User: The target is the FimD/PapC N-terminal domain-containing protein from Serratia fonticola.

Target sequence: MPGTYLVGIYLNDSLVDTRDVSFVGVNGKLQPQLTASYLGNIGVKLAAFPPLQQLPVEQPVTDLGRYIPQAGSQFDFTQQRLNLSIPQAALSNEGASAG

Starting minibinder: MSEEEAFEAMMHKTMKKLNNYLMKKRERKGGDLSKKDLKKIIKDLDDGDDDDEDDEDLKGFSKEERKIAKELLEYFLKKKQ

Predicted structure:
Amino acid sequence: MPGTYLVGIYLNDSLVDTRDVSFVGVNGKLQPQLTASYLGNIGVKLAAFPPLQQLPVEQPVTDLGRYIPQAGSQFDFTQQRLNLSIPQAALSNEGASAG
Amino acid sequence: MSEEEAFEAMMHKTMKKLNNYLMKKRERKGGDLSKKDLKKIIKDLDDGDDDDEDDEDLKGFSKEERKIAKELLEYFLKKKQ
């Protein structure tokens, strides 16, 4: 069911934000519409992933694992959680320090 | 607007309302909603409109939206087994 849902965004089980996130259906699965810029704001090391850097500012990243090996997302509707699983090698300590 | 589009629009609206309602419950509890918490919400959606303890946030749901929200929660709850 595509749509915009208010979720807590958890980066590797740590709550980093609570906001509305748009989801779209891709091959029968809901994909969160998060931009590379937003991923950088929550701690993703954009400099390590040039294809992410090259995306237009408003273009969502529709398959994290395509750009960040072993990364993924999971939407838990009953808990209003968007779980982002991102390897520590892809994370910047400076981006995550504001917690 | 076709009947399918109208139904889908109602489903999306209800899903959004339910999502917001669940977020408020989660914030008030300060943690994840247990199976018991979710079952209570389902009960409130089903027959809770006359109780003194009715959640004010449920007043924004129409009769059809309450039915849809109940079915959605039951569906997702079974998925968590």

Reply: All the structures and binding effects discussed here are computed predictions rather than measurements.

User: The first round puts leucine in place of His12 and tryptophan in place of Leu22, in the binder's first helix. His12 rests against the target's Met1, and Leu22 against its Thr78 and Gln80. Describe how the variant binds compared with its parent, the best design so far.

Reply: It is predicted to bind more weakly, so the starting design remains the parent. No reliable bound arrangement emerges. Tryptophan may be too bulky here, but either edit could be responsible.

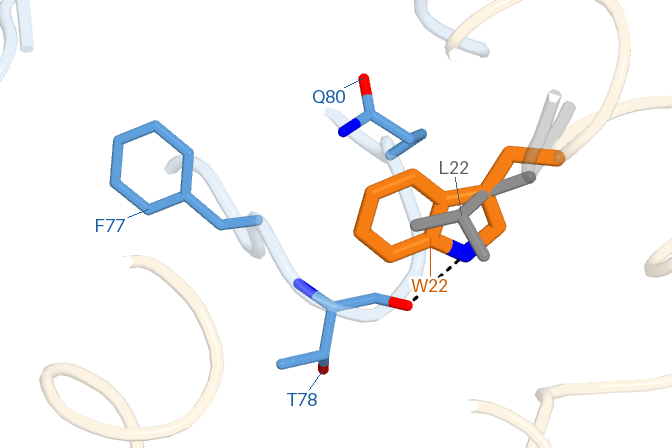
Tryptophan in place of Leu22 near the target's Phe77, Thr78 and Gln80, with the old side chain gray, the new one orange and target residues blue. The close-ups each come from a single predicted structure, whose polar contacts are dashed; the text counts only contacts that most of the models share.

User: Next is glutamine in place of Asn19, which touches the target's Tyr5, Leu6 and Phe77 and hydrogen-bonds to Leu6's backbone. True or false: the binder no longer binds as well as the parent.

Reply: False; predicted binding is about the same, and the parent stays. Gln19 loses the backbone bond and lies against the target's Phe77 and Gln80. The binder's Arg26 gains hydrogen bonds to Gln80 and the Thr78 backbone, which may compensate.

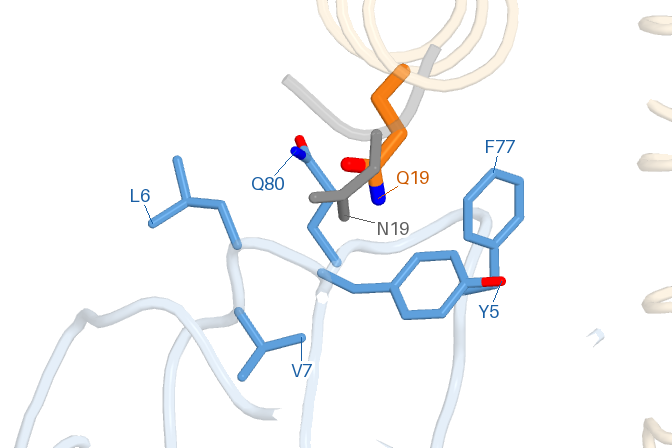
Glutamine in place of Asn19, with the target's Tyr5, Leu6, Phe77 and Gln80.

User: Take leucine in place of Met23 and isoleucine in place of Leu77. Met23 contacts the target's Leu6, Val7 and Gln80, while Leu77, in the third helix, grazes its Thr78. Is this a stronger binder?

Reply: No, it is predicted to be equivalent, and neither edit is kept. Leu23 still meets Leu6 and Gln80, though not Val7, and Ile77 only brushes Thr78. Both swaps preserve hydrophobic character and approximate size, which probably explains the tolerance.

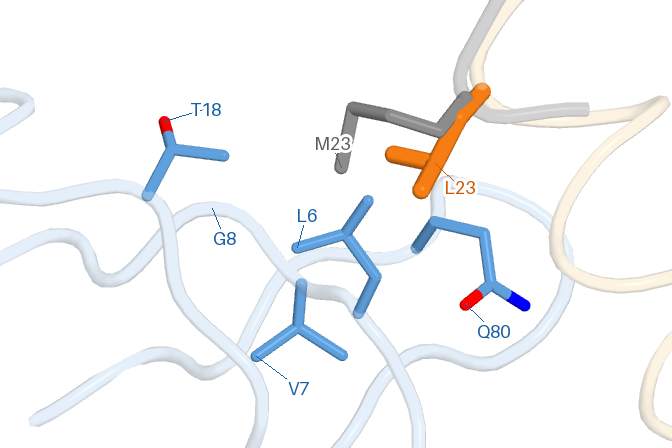
Leucine in place of Met23, with the target's Leu6, Val7 and Gln80.

User: The binder's Leu33, in a loop, hydrogen-bonds through its backbone to the target's Gln79. I would like to know how tyrosine in place of Leu33 compares with the parent in affinity.

Reply: It outperforms the parent in the predictions and becomes the new parent. Tyr33 keeps the backbone bond and adds no contact, so the interface does not explain the gain.

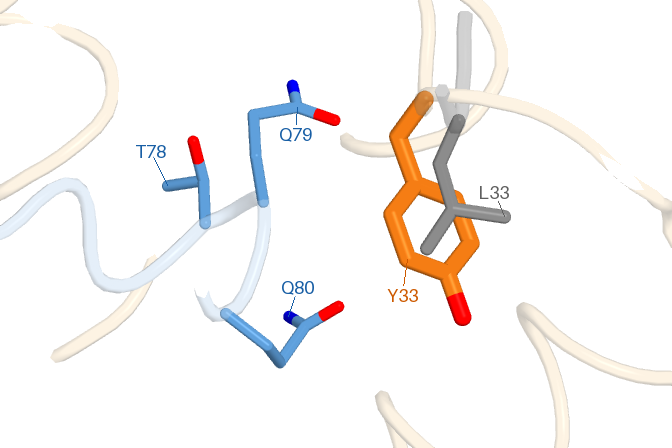
Tyrosine in place of Leu33, with the target's Thr78, Gln79 and Gln80.

User: His12 now touches the target's Met1 and Pro2 and hydrogen-bonds to Pro2's backbone, while Leu22 meets its Gln80. Would phenylalanine in place of His12, with asparagine in place of Leu22, tighten or loosen the grip?

Reply: Loosen it greatly, the predictions say, so both are dropped. The variant has no dependable placement on the target. Phenylalanine cannot make histidine's hydrogen bond, and asparagine replaces a hydrophobic contact with a polar group; either might matter.

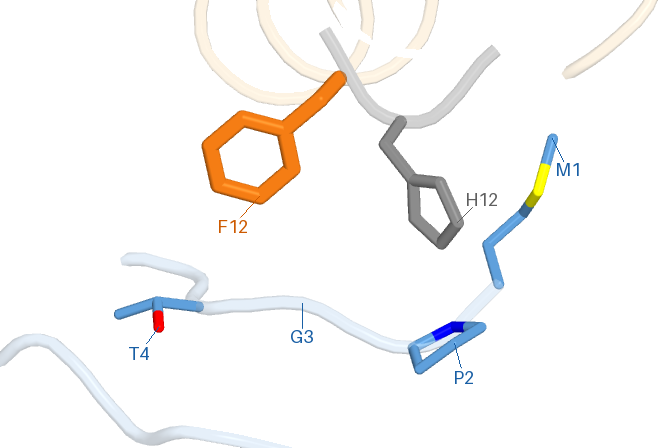
Phenylalanine in place of His12, with the target's Met1, Pro2, Gly3 and Thr4.

User: Now comes glycine in place of Met23, which contacts the target's Leu6, Val7 and Gln80, and lysine in place of Leu77, which has no steady contact. Describe how this variant binds.

Reply: It is expected to bind more weakly than the parent, which stands. Its position on the target is uncertain. Glycine removes the packing side chain and tends to destabilize helices, though the lysine could also disturb the binder's fold.

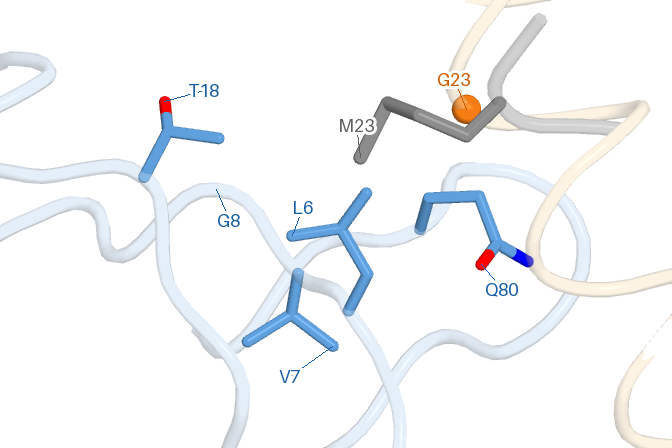
Glycine in place of Met23, with the target's Leu6, Val7 and Gln80.

User: This round has serine in place of Lys16 and valine in place of Asn19. Lys16 skims the target's Thr4 and Tyr5; Asn19 touches its Tyr5, Leu6 and Phe77 and bonds to Leu6's backbone. True or false: the variant binds less well.

Reply: True, as modelled, so the parent is unchanged. Ser16 touches Tyr5, and Val19 keeps Tyr5 and Phe77 but loses Leu6. Glutamine gave up the same backbone bond harmlessly, so the trouble may be valine's short, nonpolar side chain, or the serine.

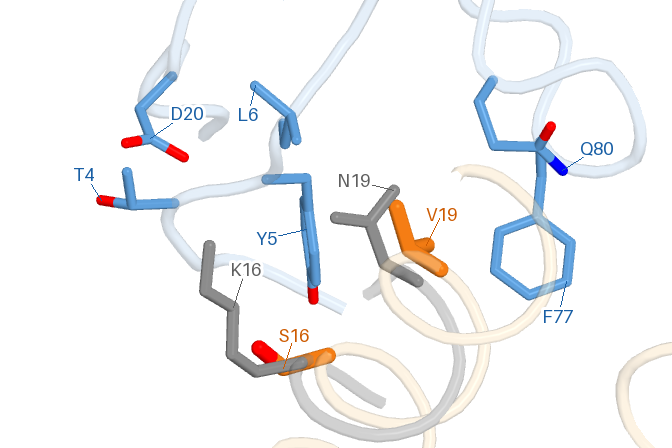
Valine in place of Asn19 and serine in place of Lys16, with the target's Thr4, Tyr5, Leu6 and Phe77.

User: Consider glutamate in place of Lys35, in the second helix with no steady target contact, and leucine in place of Phe76, in the third helix against the target's Phe77 and Thr78. Is this a stronger binder?

Reply: Yes, it is predicted to be stronger, and both edits carry forward. Leu76 keeps the same partners, while Glu35 stays clear. The binder's Leu72 now reaches the target's Phe77, and Arg26 gains a hydrogen bond to Gln79. The smaller leucine may let the helix settle closer, though credit cannot be divided between the edits.

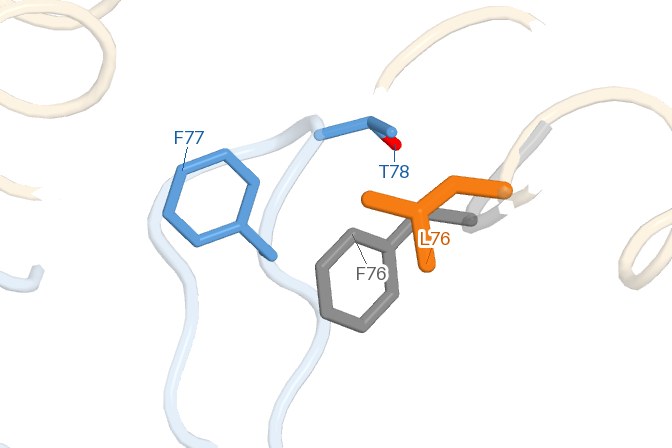
Leucine in place of the binder's Phe76, with the target's Phe77 and Thr78.

User: Met23 still contacts the target's Leu6, Val7 and Gln80. Arg26 hydrogen-bonds to its Tyr10 and Gln79, close to the like-charged Arg81. How does affinity compare with threonine in place of Met23 and methionine in place of Arg26?

Reply: It falls far short of the parent in the predictions, and both are discarded. No trustworthy complex emerges. Threonine is probably too small for this patch, and methionine, though it removes the charge repulsion, cannot replace arginine's hydrogen bonds.

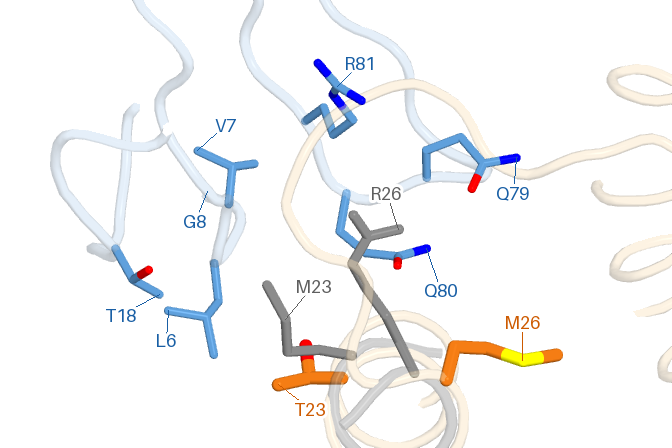
Threonine in place of Met23 and methionine in place of Arg26, overlaid on the parent's pose, with the target's Leu6, Val7, Gln79, Gln80 and Arg81.

User: Lys16 skims the target's Thr4 and Tyr5, and Tyr33's backbone bonds to its Gln79. Would histidine in place of each tighten or loosen the grip?

Reply: Loosen it, by prediction, so the parent holds. His16 remains marginal. His33 keeps the backbone bond, rests against Gln79 and adds a hydrogen bond to the target's Gln80, while Arg26 loses one to Gln79. These mixed changes do not clearly explain the decline.

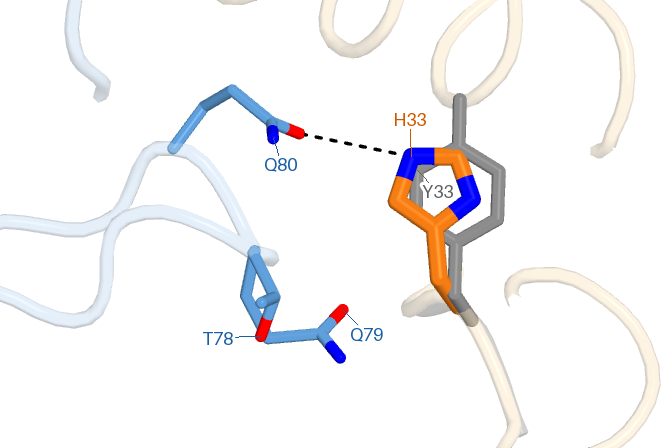
Histidine in place of Tyr33, with the target's Thr78, Gln79 and Gln80.

User: Take phenylalanine in place of Met23, which meets the target's Leu6, Val7 and Gln80, and valine in place of Leu72, which touches its Phe77. Describe the binding relative to the parent.

Reply: It is predicted to bind more tightly, and both edits join the parent. Phe23 covers the target's Leu6, Thr18 and Gln80. Val72 loses Phe77, which the binder's Leu22 picks up, and Arg26 loses hydrogen bonds to Tyr10 and Gln79. A broad ring plausibly suits this strand surface, consistent with the poor showing of small residues here, although the valine may contribute.

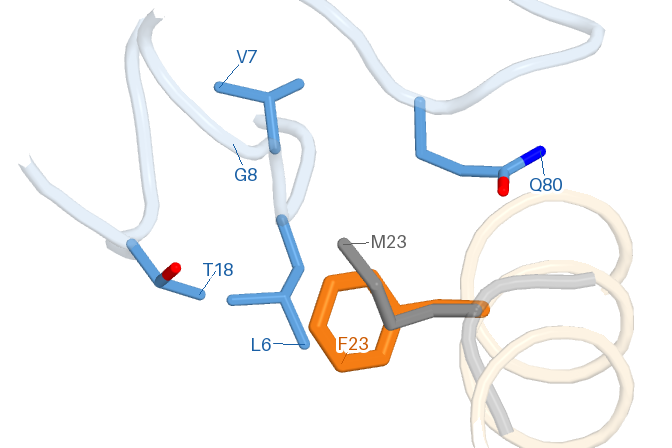
Phenylalanine in place of Met23, with the target's Leu6, Val7, Thr18 and Gln80.

User: Arg26 now only grazes the target's Tyr10, Gln79 and Gln80, while Leu76 sits against its Phe77 and Thr78. True or false: with glutamate in place of Arg26 and valine in place of Leu76, the binder no longer binds as well.

Reply: True, predicted binding is much weaker, and neither is retained. Glu26 just brushes Gln80, and Val76 keeps Thr78 but loses Phe77. Valine is probably too short to reach that ring, though the charge reversal may share the blame.

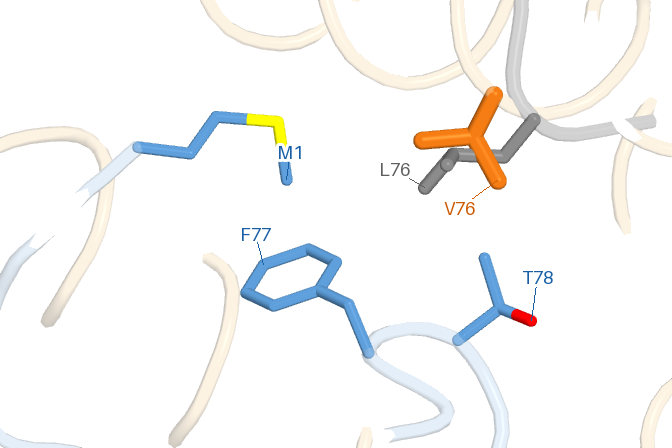
Valine in place of Leu76, with the target's Met1, Phe77 and Thr78.

User: Next are glutamate in place of Met11, which has no steady target contact, and serine in place of Asp32, a loop residue that touches the target's Gln79 and forms a salt bridge with its Arg81. Is this a stronger binder?

Reply: No, the two are computed to be equivalent, and the parent stays. Glu11 makes no lasting contact, and Ser32 only skims Gln79. The lost salt bridge may be worth little, as is common where water competes, unless the glutamate offsets its loss.

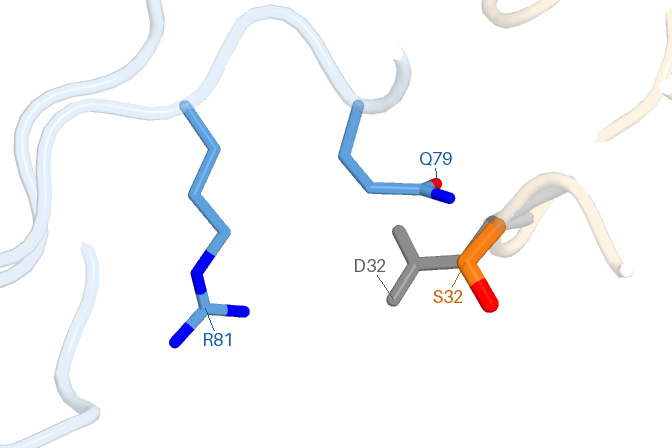
Serine in place of Asp32, with the target's Gln79 and Arg81.

User: Met15 lies against the target's Met1, Tyr5 and Phe77, and Lys16 now forms a salt bridge with its Asp20. I would like to know how tyrosine in place of Met15, with glutamine in place of Lys16, compares in affinity.

Reply: Its predicted affinity falls short of the parent's, so both are left behind. Tyr15 keeps the same neighbors, Gln16 trades the salt bridge for a hydrogen bond to the target's Thr4 backbone, and Leu22 loses Phe77. The rigid ring may fit less well than flexible methionine, or the missing charge may matter.

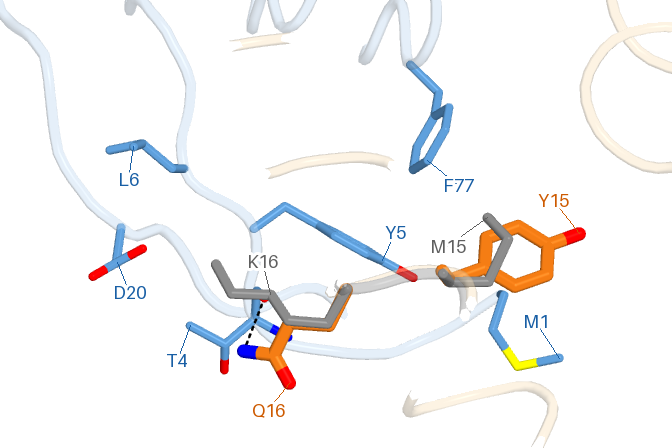
Tyrosine in place of Met15 and glutamine in place of Lys16, with the target's Met1, Thr4, Tyr5, Asp20 and Phe77.

User: Asn19 touches the target's Tyr5 and Phe77 and bonds to Leu6's backbone; Leu22 meets its Phe77 and Gln80. Would glycine in place of Asn19 and isoleucine in place of Leu22 tighten or loosen the grip?

Reply: Loosen it sharply, as modelled, and the parent remains. Ile22 keeps leucine's partners, but Gly19 hardly reaches Phe77 and Gln80. Glycine is the likelier cause, since it leaves a gap, loses the hydrogen bond and can weaken the helix.

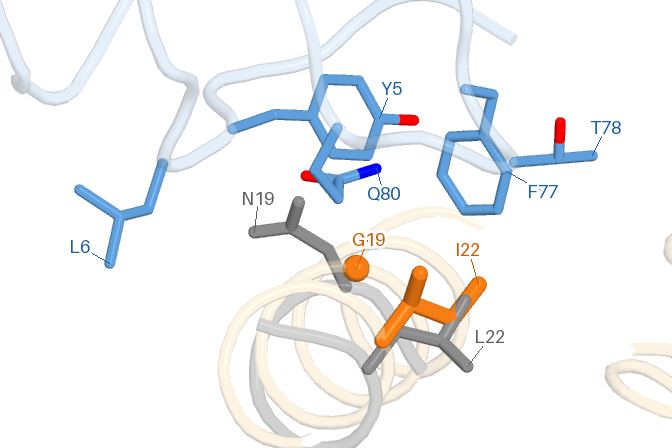
Isoleucine in place of Leu22 and glycine in place of Asn19, with the target's Tyr5, Leu6, Phe77 and Gln80.

User: Now take arginine in place of Asn20, in the first helix, and glutamate in place of Lys79, in the third. Neither old residue has a steady target contact. Describe how the variant binds.

Reply: It is predicted to bind more tightly and becomes the parent. Arg20 lies against the target's Leu6 and forms a salt bridge with the target's Asp20. Glu79 makes no steady contact, and the binder's Lys80 loses a hydrogen bond to Thr78. Arginine's reach and positive charge probably account for the gain, although it is not tried alone.

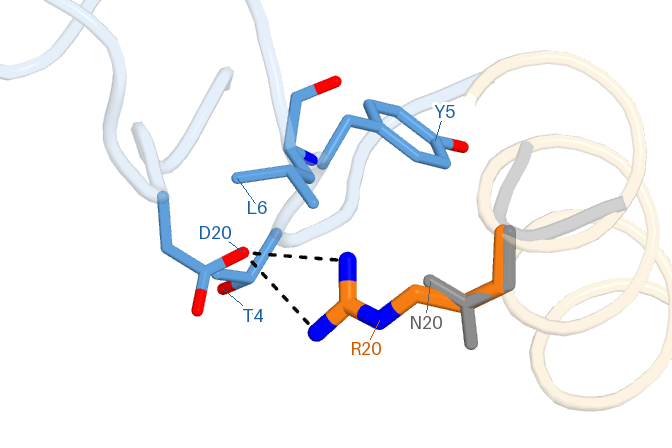
Arginine in place of the binder's Asn20, with the target's Tyr5, Leu6 and Asp20.

User: Lys16 now grazes the target's Tyr5, and Asn19 keeps its contacts with Tyr5, Phe77 and the Leu6 backbone. True or false: with tryptophan in place of Lys16 and leucine in place of Asn19, the binder no longer binds as well.

Reply: True, it is expected to bind far less well, and both are dropped. No convincing bound position is found. Leucine resembles asparagine in size but offers no polar group to the target's strand, and tryptophan may crowd the edge.

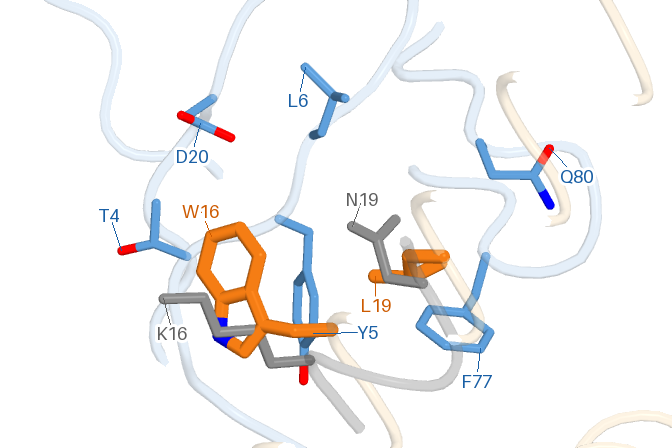
Leucine in place of Asn19 and tryptophan in place of Lys16, with the target's Thr4, Tyr5, Leu6 and Phe77.

User: Which design is best overall?

Reply: The current parent, carrying Arg20, Phe23, Tyr33, Glu35, Val72, Leu76 and Glu79. It is predicted to bind far better than the starting design, with a confidently modelled interface.

Final sequence: MSEEEAFEAMMHKTMKKLNRYLFKKRERKGGDYSEKDLKKIIKDLDDGDDDDEDDEDLKGFSKEERKIAKEVLEYLLKEKQ

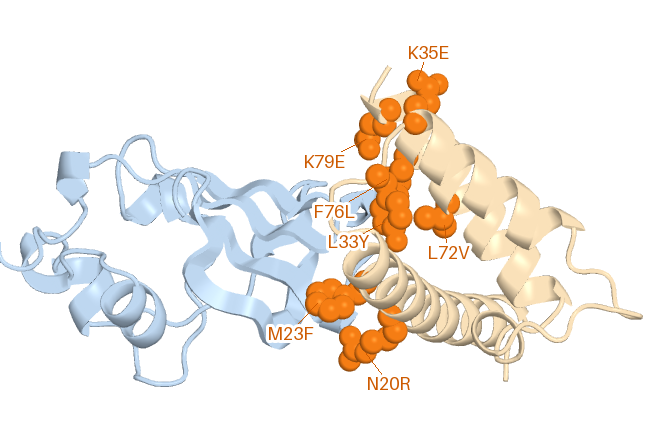
The whole final complex, with the target pale blue, the binder pale orange and side chains that differ from the start as orange spheres.

User: What does this target want from a binder?

Reply: The predictions favor hydrophobic cover for the target's Phe77, supplied by the binder's Met15, Leu18, Leu22 and Leu76, with Leu38 against the neighboring Thr78. Along the target's strands, they favor a large hydrophobic residue at binder position 23, an amide at 19, either asparagine or glutamine, and arginine at 20 to reach the target's Asp20.

In the binder's loop, they favor tyrosine at 33, whose backbone bonds to the target's Gln79, also a partner of Arg26. The binder's Asp32 and Lys80 pair with the target's Arg81 and Asp76, respectively, though the Asp32 bridge appears dispensable.

They disfavor glycine or nonpolar residues at binder position 19, small residues at 23, valine at 76, and the replacements tried for His12, Met15, Lys16, Leu22 and Arg26. Those warnings all come from paired edits, so the blame on any single position remains an inference.